The starting design is a nanobody of 121 residues, modelled against a lipoprotein from Cellvibrionaceae. All structures here are computed, and every gain or loss in binding is a prediction, not a measurement.

Target: MTRVLLLVFLFVGLQGCGESGHEHFCSKYQYLHGKLTEPGVLPFMTLKRMLRQELNDPAKRDDAKMALFVISDIERGVIRESEEPRDYCLRRKRWESYR

Starting nanobody: EVQLVESGGGTVQPGGSLRLSCEVSGTDFRILAMGWDRQAPGKQRELVATILRDGKTVYADSVKGRFAISRDKDKNTVYLEMNNLKPEDTAVYYCDVEFRRRGARLSQESWGQGTQVTVSS

Predicted structure:
């Protein structure tokens, strides 16, 4: 629970002044994508099991949901190697698929 | 094929201890995480403890301070030391291994057949 959530809590500091809601969402998307793809192979199936349990905690639910959303896009391989995750997020309007 | 051999379960009185082990064998894979889930009767399966490739450990809140996970990298074996056992720890414990096969982009999981742990007065 705890160590994975520490990574997720770092997202709170990404609220930029003057950004649109869509730009803010996609900045968070890129930050989270960067953390989830840092060198060293993260065990995504284990991580998803932990995050799904965190959906039961209202304090962690939103961050856990966002992490699961980004992991799904990483696993699907939909972001081109030449494209920044933020640009993909804006181009494909990823906030529209996010609940 | 990745195979798991579990051992170490049983019945103990409250306050007792058990040590579970799980040996992982096979070729052409890289282990990313090893750990244990459990499922009590009528309950959902829950993560108990995991150890990541870099040695970091994660525990369920209900077992912190009582359970300790460790591994022997040379034997691809993970151990769960369970101390100060309580009746609510009664469950089937499943070894869970996340691994990546050589050449694969995505990881896979395998889990054991389950080992009964019973804590009764």
């Amino acid at each position: 629970m705890t160590r994975v959530l520490l990574l997720v809590f770092l997202f709170v500091g990404l609220q930029g002044c003057g950004e649109s809601g869509h730009e803010h969402f996609c900045s968070k998307y890129q930050y989270l994508h960067g953390k989830l793809t840092e060198p060293g192979v993260l065990p995504f199936m284990t991580l998803k099991r932990m995050l799904r349990q965190e959906l039961n905690d209202p304090a962690k639910r939103d961050d856990a949901k966002m992490a699961l959303f980004v992991i799904s896009d990483i696993e699907r391989g939909v972001i081109r190697e030449s494209e920044e995750p933020r640009d993909y997020c804006l181009r494909r309007k990823r906030w529209e698929s996010y609940r | 094929e990745v195979q798991l051999v579990e051992s170490g379960g049983g019945t103990v009185q409250p306050g007792g201890s058990l040590r579970l082990s799980c040996e992982v064998s096979g070729t052409d894979f890289r282990i990313l995480a090893m750990g244990w889930d459990r499922q009590a009767p009528g309950k959902q399966r829950e993560l108990v403890a995991t150890i990541l490739r870099d040695g970091k450990t994660v525990y369920a809140d209900s077992v912190k301070g009582r359970f300790a996970i460790s591994r022997d990298k040379d034997k691809n074996t993970v151990y769960l030391e369970m101390n100060n056992l309580k009746p609510e720890d009664t469950a089937v414990y499943y070894c869970d291994v996340e691994f990546r096969r050589r050449g694969a982009r995505l990881s896979q999981e395998s889990w054991g057949q389950g080992t009964q742990v019973t804590v009764s007065s």

Numbering runs sequentially along each chain, without an antibody scheme. Residues belong to the nanobody unless identified as the target's.

The nanobody sits across a target loop and the helix that follows it. L32, A33, L52 and R100 gather around the target's loop residues V41 and P43. E98 hydrogen-bonds to the backbone of target F44, M45 and T46, where the helix begins. Farther along, T50 rests on target T46, L47 and V58 lie against target M50, and D37, D96 and E109 all form salt bridges with target R49. To one side, R105 and L106 of CDR3 reach target E75.

Each mutant is made from, and compared with, the best design so far, called the incumbent.

## Mutant 1: S107→A

S107, in CDR3, only grazes the target's M45. Removing its hydroxyl is predicted to destabilize the complex greatly, and the starting design remains the incumbent. No reliable pose emerges. So faint a contact does not explain the loss, though the hydroxyl may help shape the loop.

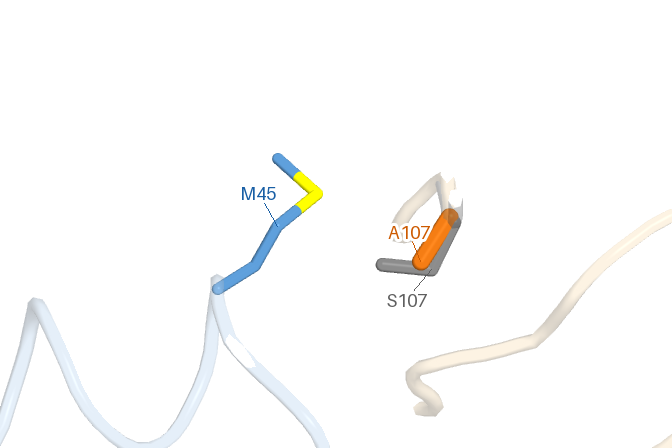
S107→A near target M45, overlaid on the earlier pose, with the old side chain gray, the new one orange and target residues blue. Throughout, dashed lines are the polar contacts of just the one model drawn; the discussion ignores those that don't recur across predictions.

## Mutant 2: R105→P and Q108→E

In CDR3, R105 hydrogen-bonds to the backbone of target E75, while Q108 brushes target M45. The predicted effect is strongly negative, and both mutations are dropped. The mutant cannot be placed with confidence. Proline restricts the backbone and cannot supply arginine's hydrogen bond, and glutamate adds a charge, so either could be responsible.

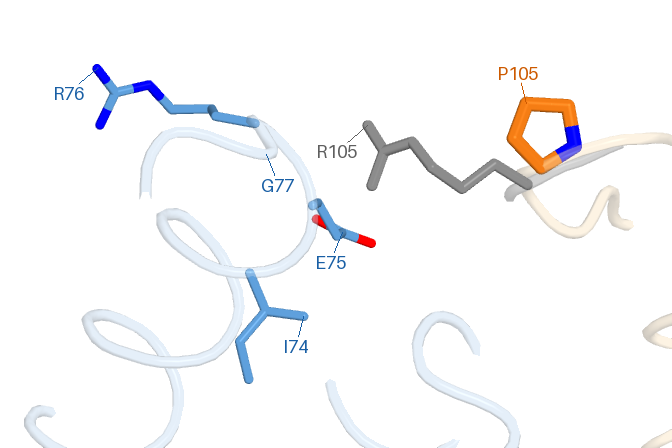
R105→P overlaid on the earlier pose, with target I74, E75, R76 and G77.

## Mutant 3: V58→F and E109→L

V58, in CDR2, lies against target M50. E109, in CDR3, touches target M45 and pairs with target R49. Together the mutations are predicted to stabilize the complex, and this mutant becomes the incumbent.

F58 keeps the contact with target M50 and also reaches target R3. L109 gives up the salt bridge but packs against target M45 and R49. Added nonpolar contact plausibly outweighs one of three ion pairs to the same arginine, although the credit cannot be divided between the mutations.

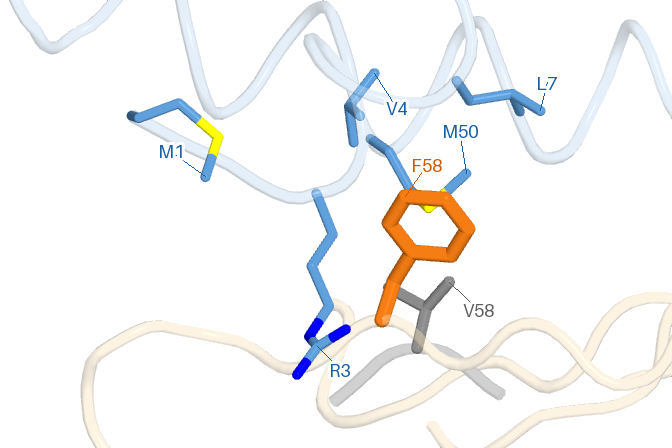
V58→F with target M1, R3, V4, L7 and M50.

## Mutant 4: A33→D and L109→I

A33, in CDR1, nestles against target P43 and T46, and L109 covers target M45 and R49. A large destabilization is predicted, so the incumbent stands. There is no trustworthy pose to inspect. Burying a carboxylate beside a proline ring is probably costly, but isoleucine's branching near the backbone could also spoil the fit.

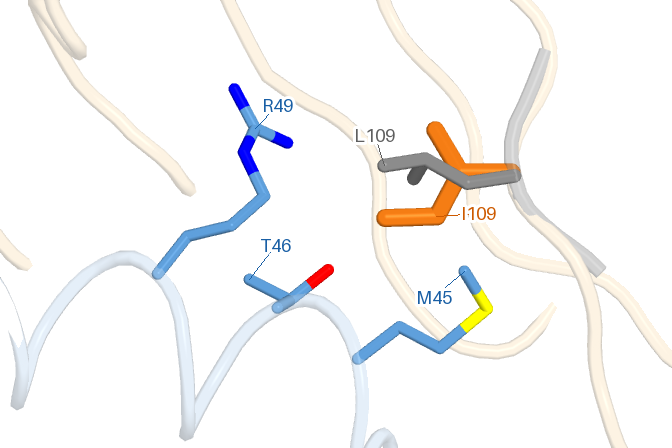
L109→I overlaid on the earlier pose, with target M45, T46 and R49.

## Mutant 5: L32→F and T50→A

L32, in CDR1, spans target V41 and P43, and T50, in CDR2, rests on target T46. The predicted effect is negative, and neither mutation is kept.

The nanobody shifts on the target. F32 retains only target V41, A50 scarcely reaches target T46, and R105 loses its hydrogen bond to target E75. Enlarging one side chain while shrinking another seems to unsettle the fit, even at a distance.

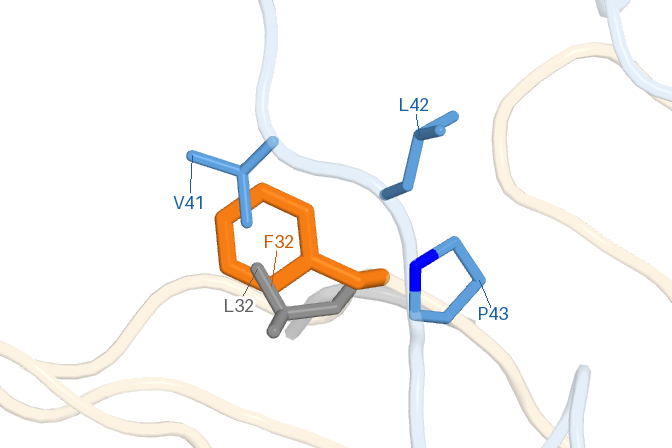
L32→F with target V41, L42 and P43.

## Mutant 6: D96→W

D96, at the base of CDR3, forms one of the two remaining salt bridges with target R49. Tryptophan here is predicted to stabilize the complex and is carried forward in the new incumbent.

W96 packs against target T46, while T50 loosens from that residue and L109 loses contact with target R49. The gain comes despite these losses, which suggests that covering the helix with a broad ring is worth more than a second acid beside the arginine.

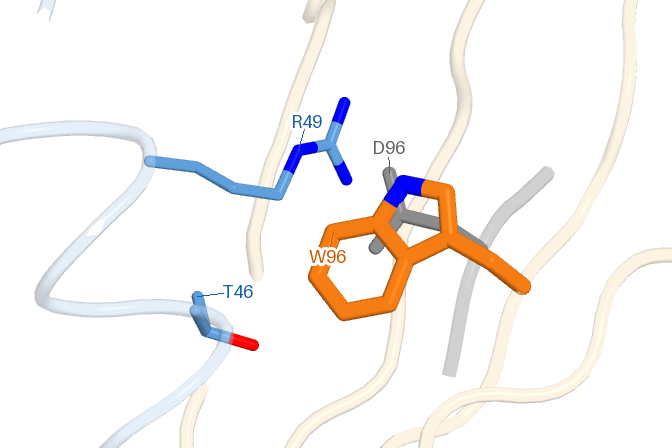
D96→W with target T46 and R49.

## Mutant 7: T50→D

T50 now makes only glancing contact with target T46. With aspartate, the predicted effect is strongly negative and the mutant is discarded. No convincing pose is found. A likely reason is that the charge would be partly shielded from water near target T46 and M50, neither of which can neutralize it.

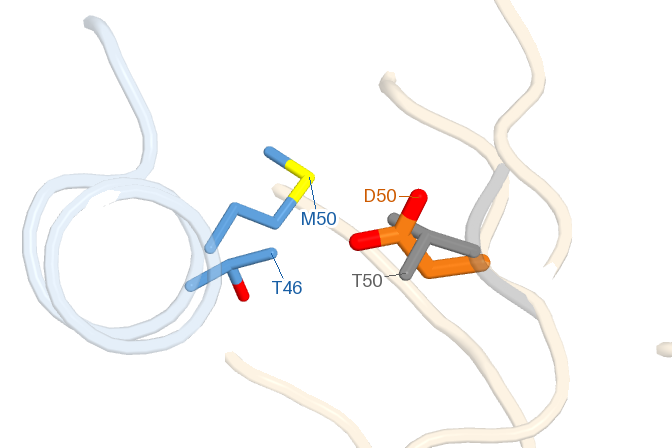
T50→D overlaid on the earlier pose, with target T46 and M50.

## Mutant 8: L52→W

L52, in CDR2, lightly touches target P43 in the incumbent. This mutation is predicted to destabilize the complex severely, and leucine stays. The placement of the mutant is too uncertain to assign contacts. The large ring may be hard to accommodate with the rest of the nanobody as it is.

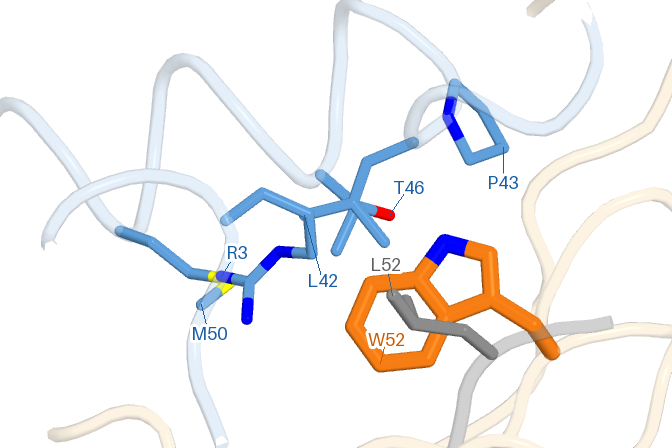
L52→W with target R3, L42, P43, T46 and M50.

## Mutant 9: L52→W and R105→H

L52 skims target P43, and R105 hydrogen-bonds to the backbone of target I74 and E75. The pair has a large negative predicted effect and is set aside. Again no dependable pose results. Histidine has less reach than arginine, but L52→W fares very poorly alone, so little can be concluded about position 105.

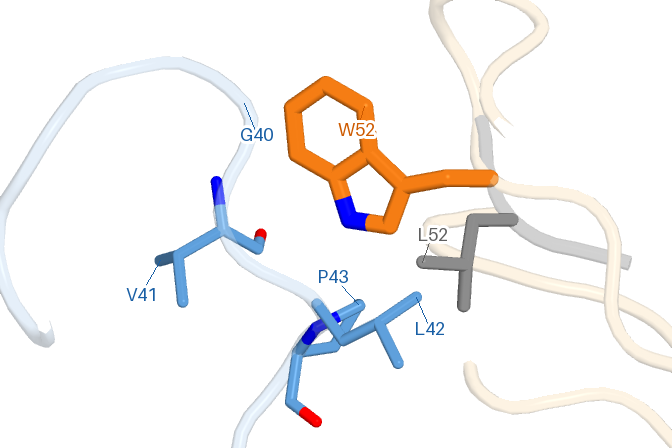
L52→W with target G40, V41, L42 and P43.

## Mutant 10: L52→W and Q108→E

Both original residues make marginal contacts, L52 with target P43 and Q108 with target M45. The complex is predicted to be greatly destabilized, leaving the incumbent unchanged.

In a shifted pose, W52 meets target M50 and E108 has no consistent partner. L32 and R100 both let go of target V41, and K56 comes close to the like-charged target R3. Lost packing and charge repulsion probably outweigh the ring's new contact.

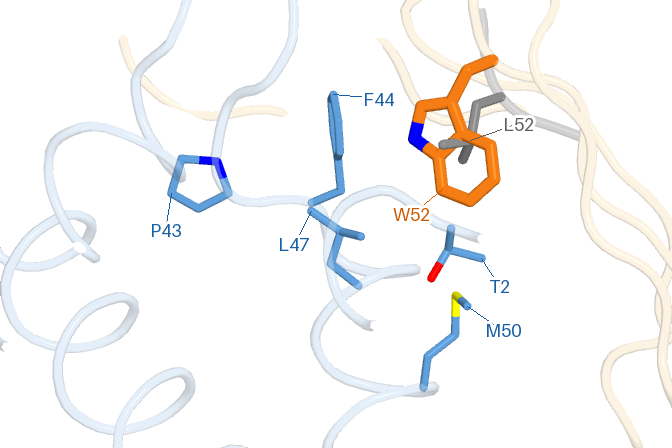
L52→W with target T2, P43, F44, L47 and M50.

## Mutant 11: L52→W and R100→L

L52 is at the edge of target P43, and R100, in CDR3, leans on target V41. The predicted effect is positive, and both mutations pass into the new incumbent.

W52 now packs against target V8, P43, L47 and M50, linking the N-terminal helix, the loop and the central helix. L100 holds on to target V41, and T50 regains target T46. Since L52→W alone is strongly unfavorable, R100→L makes the difference in this background. Leucine may suit the nonpolar valine better than arginine does, favoring a pose in which the tryptophan fits. Its value without W52 is untested.

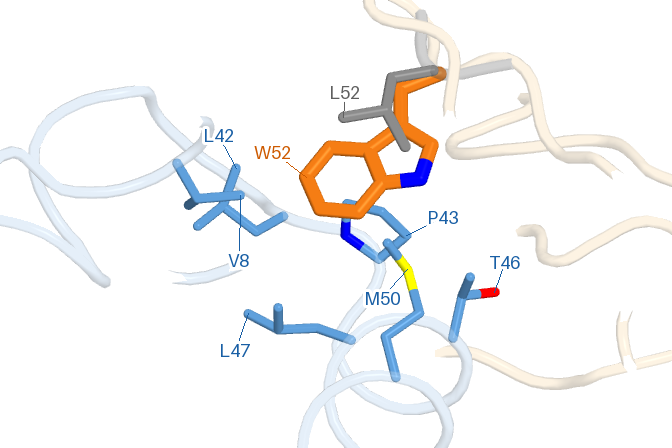
L52→W with target V8, L42, P43, T46, L47 and M50, the old binder overlaid on the new pose.

## Mutant 12: T50→W

T50 again sits against target T46, now close to W52. A tryptophan in its place is predicted to destabilize the complex and is not retained.

W50 touches both target T46 and M50, but W52 loses target V8 and M50, and F58 loses target L7. The new ring appears to compete with its neighbors for the same surface.

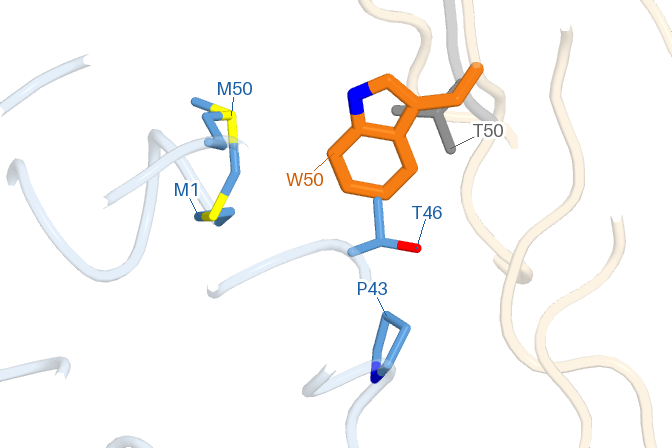
T50→W with target M1, P43, T46 and M50.

## Mutant 13: T50→Y and K56→R

In CDR2, T50 contacts target T46, while K56 just reaches target L7. Here the predicted effect is negative and large, and the incumbent holds.

Y50 extends over target T46 and M50, and R56 only brushes target L42. As with W50, W52 parts from target V8 and M50, and F58 from target L7. The repeated pattern points to crowding at position 50, though R56 may contribute.

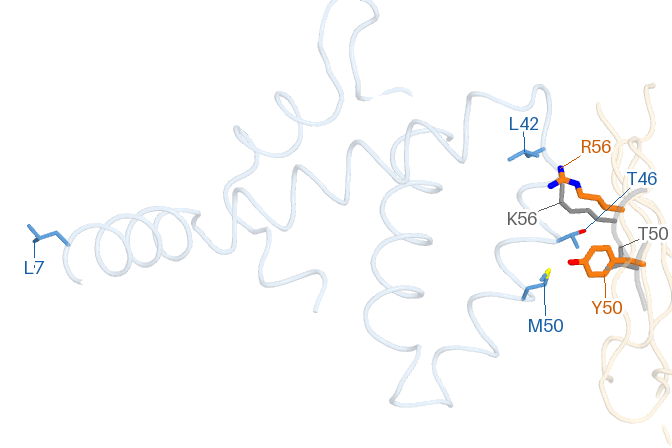
T50→Y and K56→R with target L7, L42, T46 and M50.

## Mutant 14: F58→Y and R105→G

In the incumbent, F58 packs against target V4, L7, V8 and M50, and R105 bonds to the backbone of target E75. These mutations are predicted to destabilize the complex, so neither goes forward.

Y58 keeps only target M50, and G105 makes no lasting contact. A hydroxyl may be unwelcome among the nonpolar residues of the N-terminal helix, while glycine removes an anchor and makes CDR3 more flexible. Their shares of the loss cannot be separated.

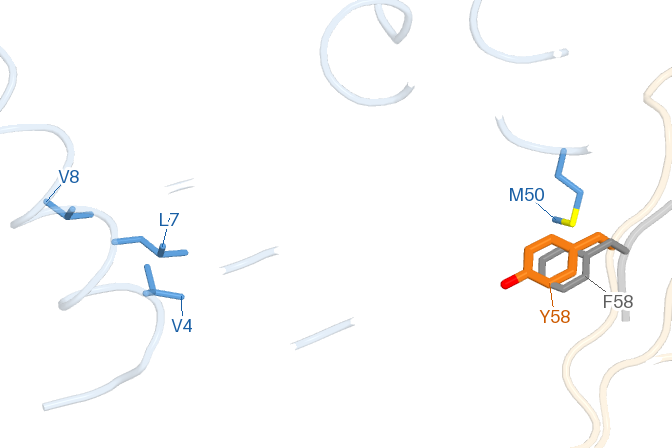
F58→Y with target V4, L7, V8 and M50.

## Mutant 15: E98→S and L106→G

E98, in CDR3, lies against target P43 and M45 and hydrogen-bonds to the backbone of target F44, M45 and T46, as well as to the T46 side chain. L106 rests on target E75. The prediction is a severe destabilization, and the mutant is rejected.

No pose is well defined. The first turn of a helix exposes backbone NH groups that a carboxylate can cap, and serine is probably too short to take over that role. Removing the leucine side chain may add to the damage.

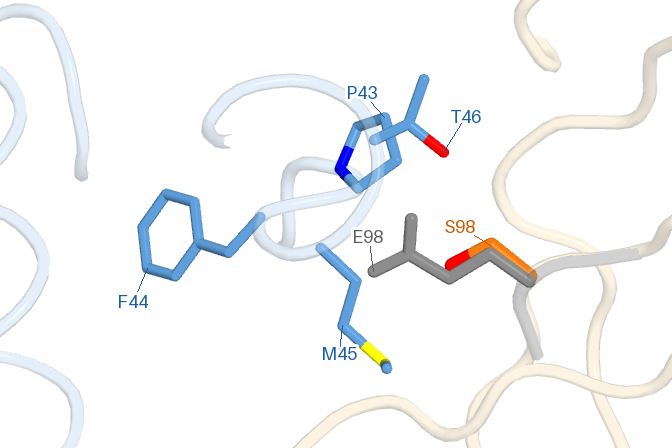
E98→S overlaid on the earlier pose, with target P43, F44, M45 and T46.

## Mutant 16: L106→Y

L106 packs against target E75, at the side of the interface. Tyrosine has a strongly negative predicted effect, so leucine remains. The mutant yields no credible pose, and the contacts do not show why. The longer, rigid ring may fit poorly where leucine lies.

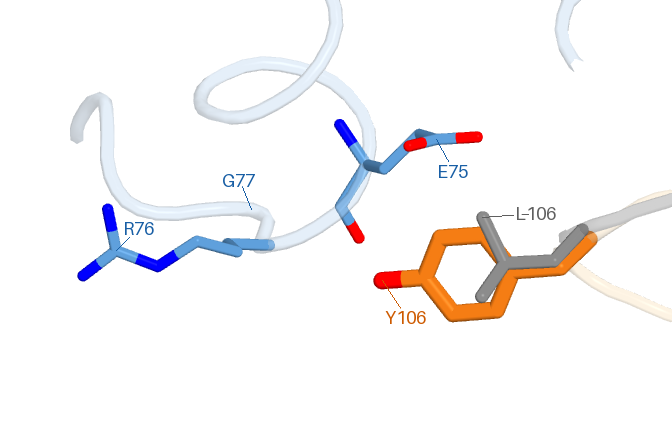
L106→Y overlaid on the earlier pose, with target E75, R76 and G77.

## Mutant 17: T50→Y

T50, resting on target T46, is this time changed to tyrosine with K56 left in place. The mutation is predicted to destabilize the complex greatly and is discarded.

Y50 contacts target T46 and M50, but L32 loses target V41, W52 loses target M50 and F58 loses target L7. Tyrosine therefore suffices for a large loss without K56→R. Crowding is again likely, though size alone does not explain why it fares worse than tryptophan.

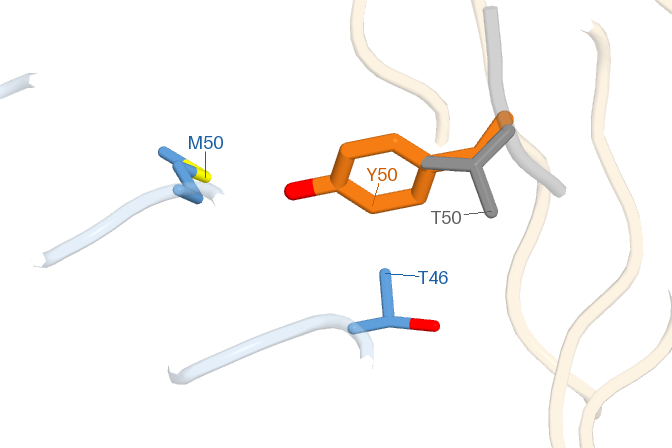
T50→Y with target T46 and M50.

## Mutant 18: L106→I and S107→N

L106 lies on target E75, and its neighbor S107 grazes target M45. On balance the predicted effect is negative, and the incumbent is retained.

N107 gains a hydrogen bond to the backbone of target L42 and packs against target M45, whereas I106 nearly loses target E75. The new bond may not repay the weaker packing, or the two mutations may strain the loop.

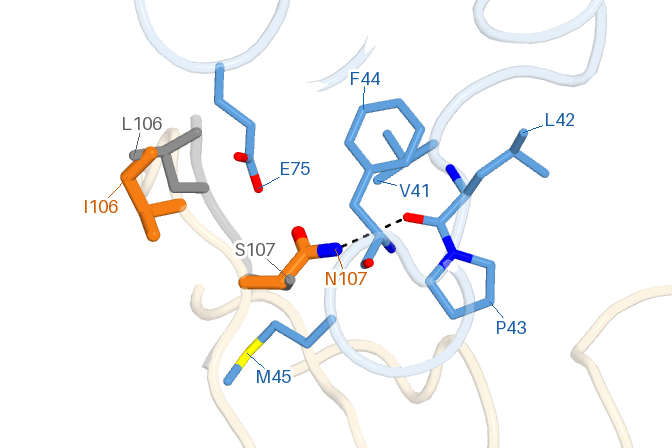
S107→N and L106→I with target V41, L42, P43, F44, M45 and E75.

## Mutant 19: E98→R and L100→F

E98 caps the target helix at F44, M45 and T46, and L100 touches target V41. A large destabilization of the complex is predicted, and both mutations are dropped.

The mutant has no reliable placement. Arginine would present hydrogen-bond donors and a positive charge to a helix end that favors acceptors and negative charge. That mismatch is a likely cause, though the bulk of F100 could also matter.

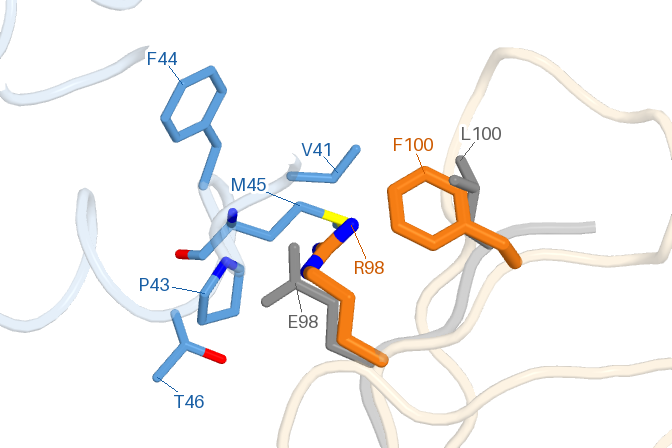
E98→R and L100→F overlaid on the earlier pose, with target V41, P43, F44, M45 and T46.

## The final design and what the target wants

The best design overall is mutant 11, which carries L52→W, V58→F, D96→W, R100→L and E109→L. Its interface is modelled with confidence, and it is predicted to form a far more stable complex than the starting nanobody.

Final nanobody: EVQLVESGGGTVQPGGSLRLSCEVSGTDFRILAMGWDRQAPGKQRELVATIWRDGKTFYADSVKGRFAISRDKDKNTVYLEMNNLKPEDTAVYYCWVEFLRRGARLSQLSWGQGTQVTVSS

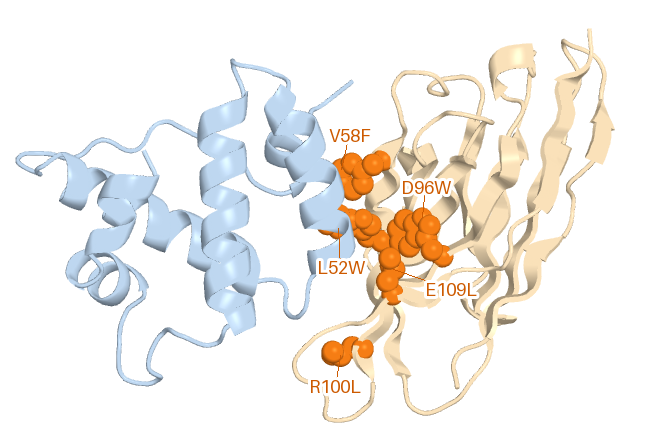
The whole final complex, with the target pale blue, the nanobody pale orange and the side chains that differ from the start as orange spheres.

The predictions favor broad nonpolar contact around a few polar anchors. W52 and F58 cover the patch formed by target V4, L7, V8, L47 and M50, with the tryptophan favorable only alongside L100. L32, A33 and L100 provide aliphatic packing against target V41 and P43, while W96 and L109 lie on target T46 and M45.

Among the polar contacts, the predictions favor keeping glutamate at 98 to cap the target helix and arginine at 105 to reach the backbone of target E75, although neither is changed in isolation. Target R49 appears not to need three acids: in the final design, D37 supplies a salt bridge and W111 packs against it.

They also favor a small, uncharged threonine at position 50, where aspartate and aromatic rings both fare poorly, and leucine and serine at 106 and 107. The changes to avoid are those that appear to bury an unpaired charge, remove the helix cap, or gain one contact by displacing neighbors that already pack well.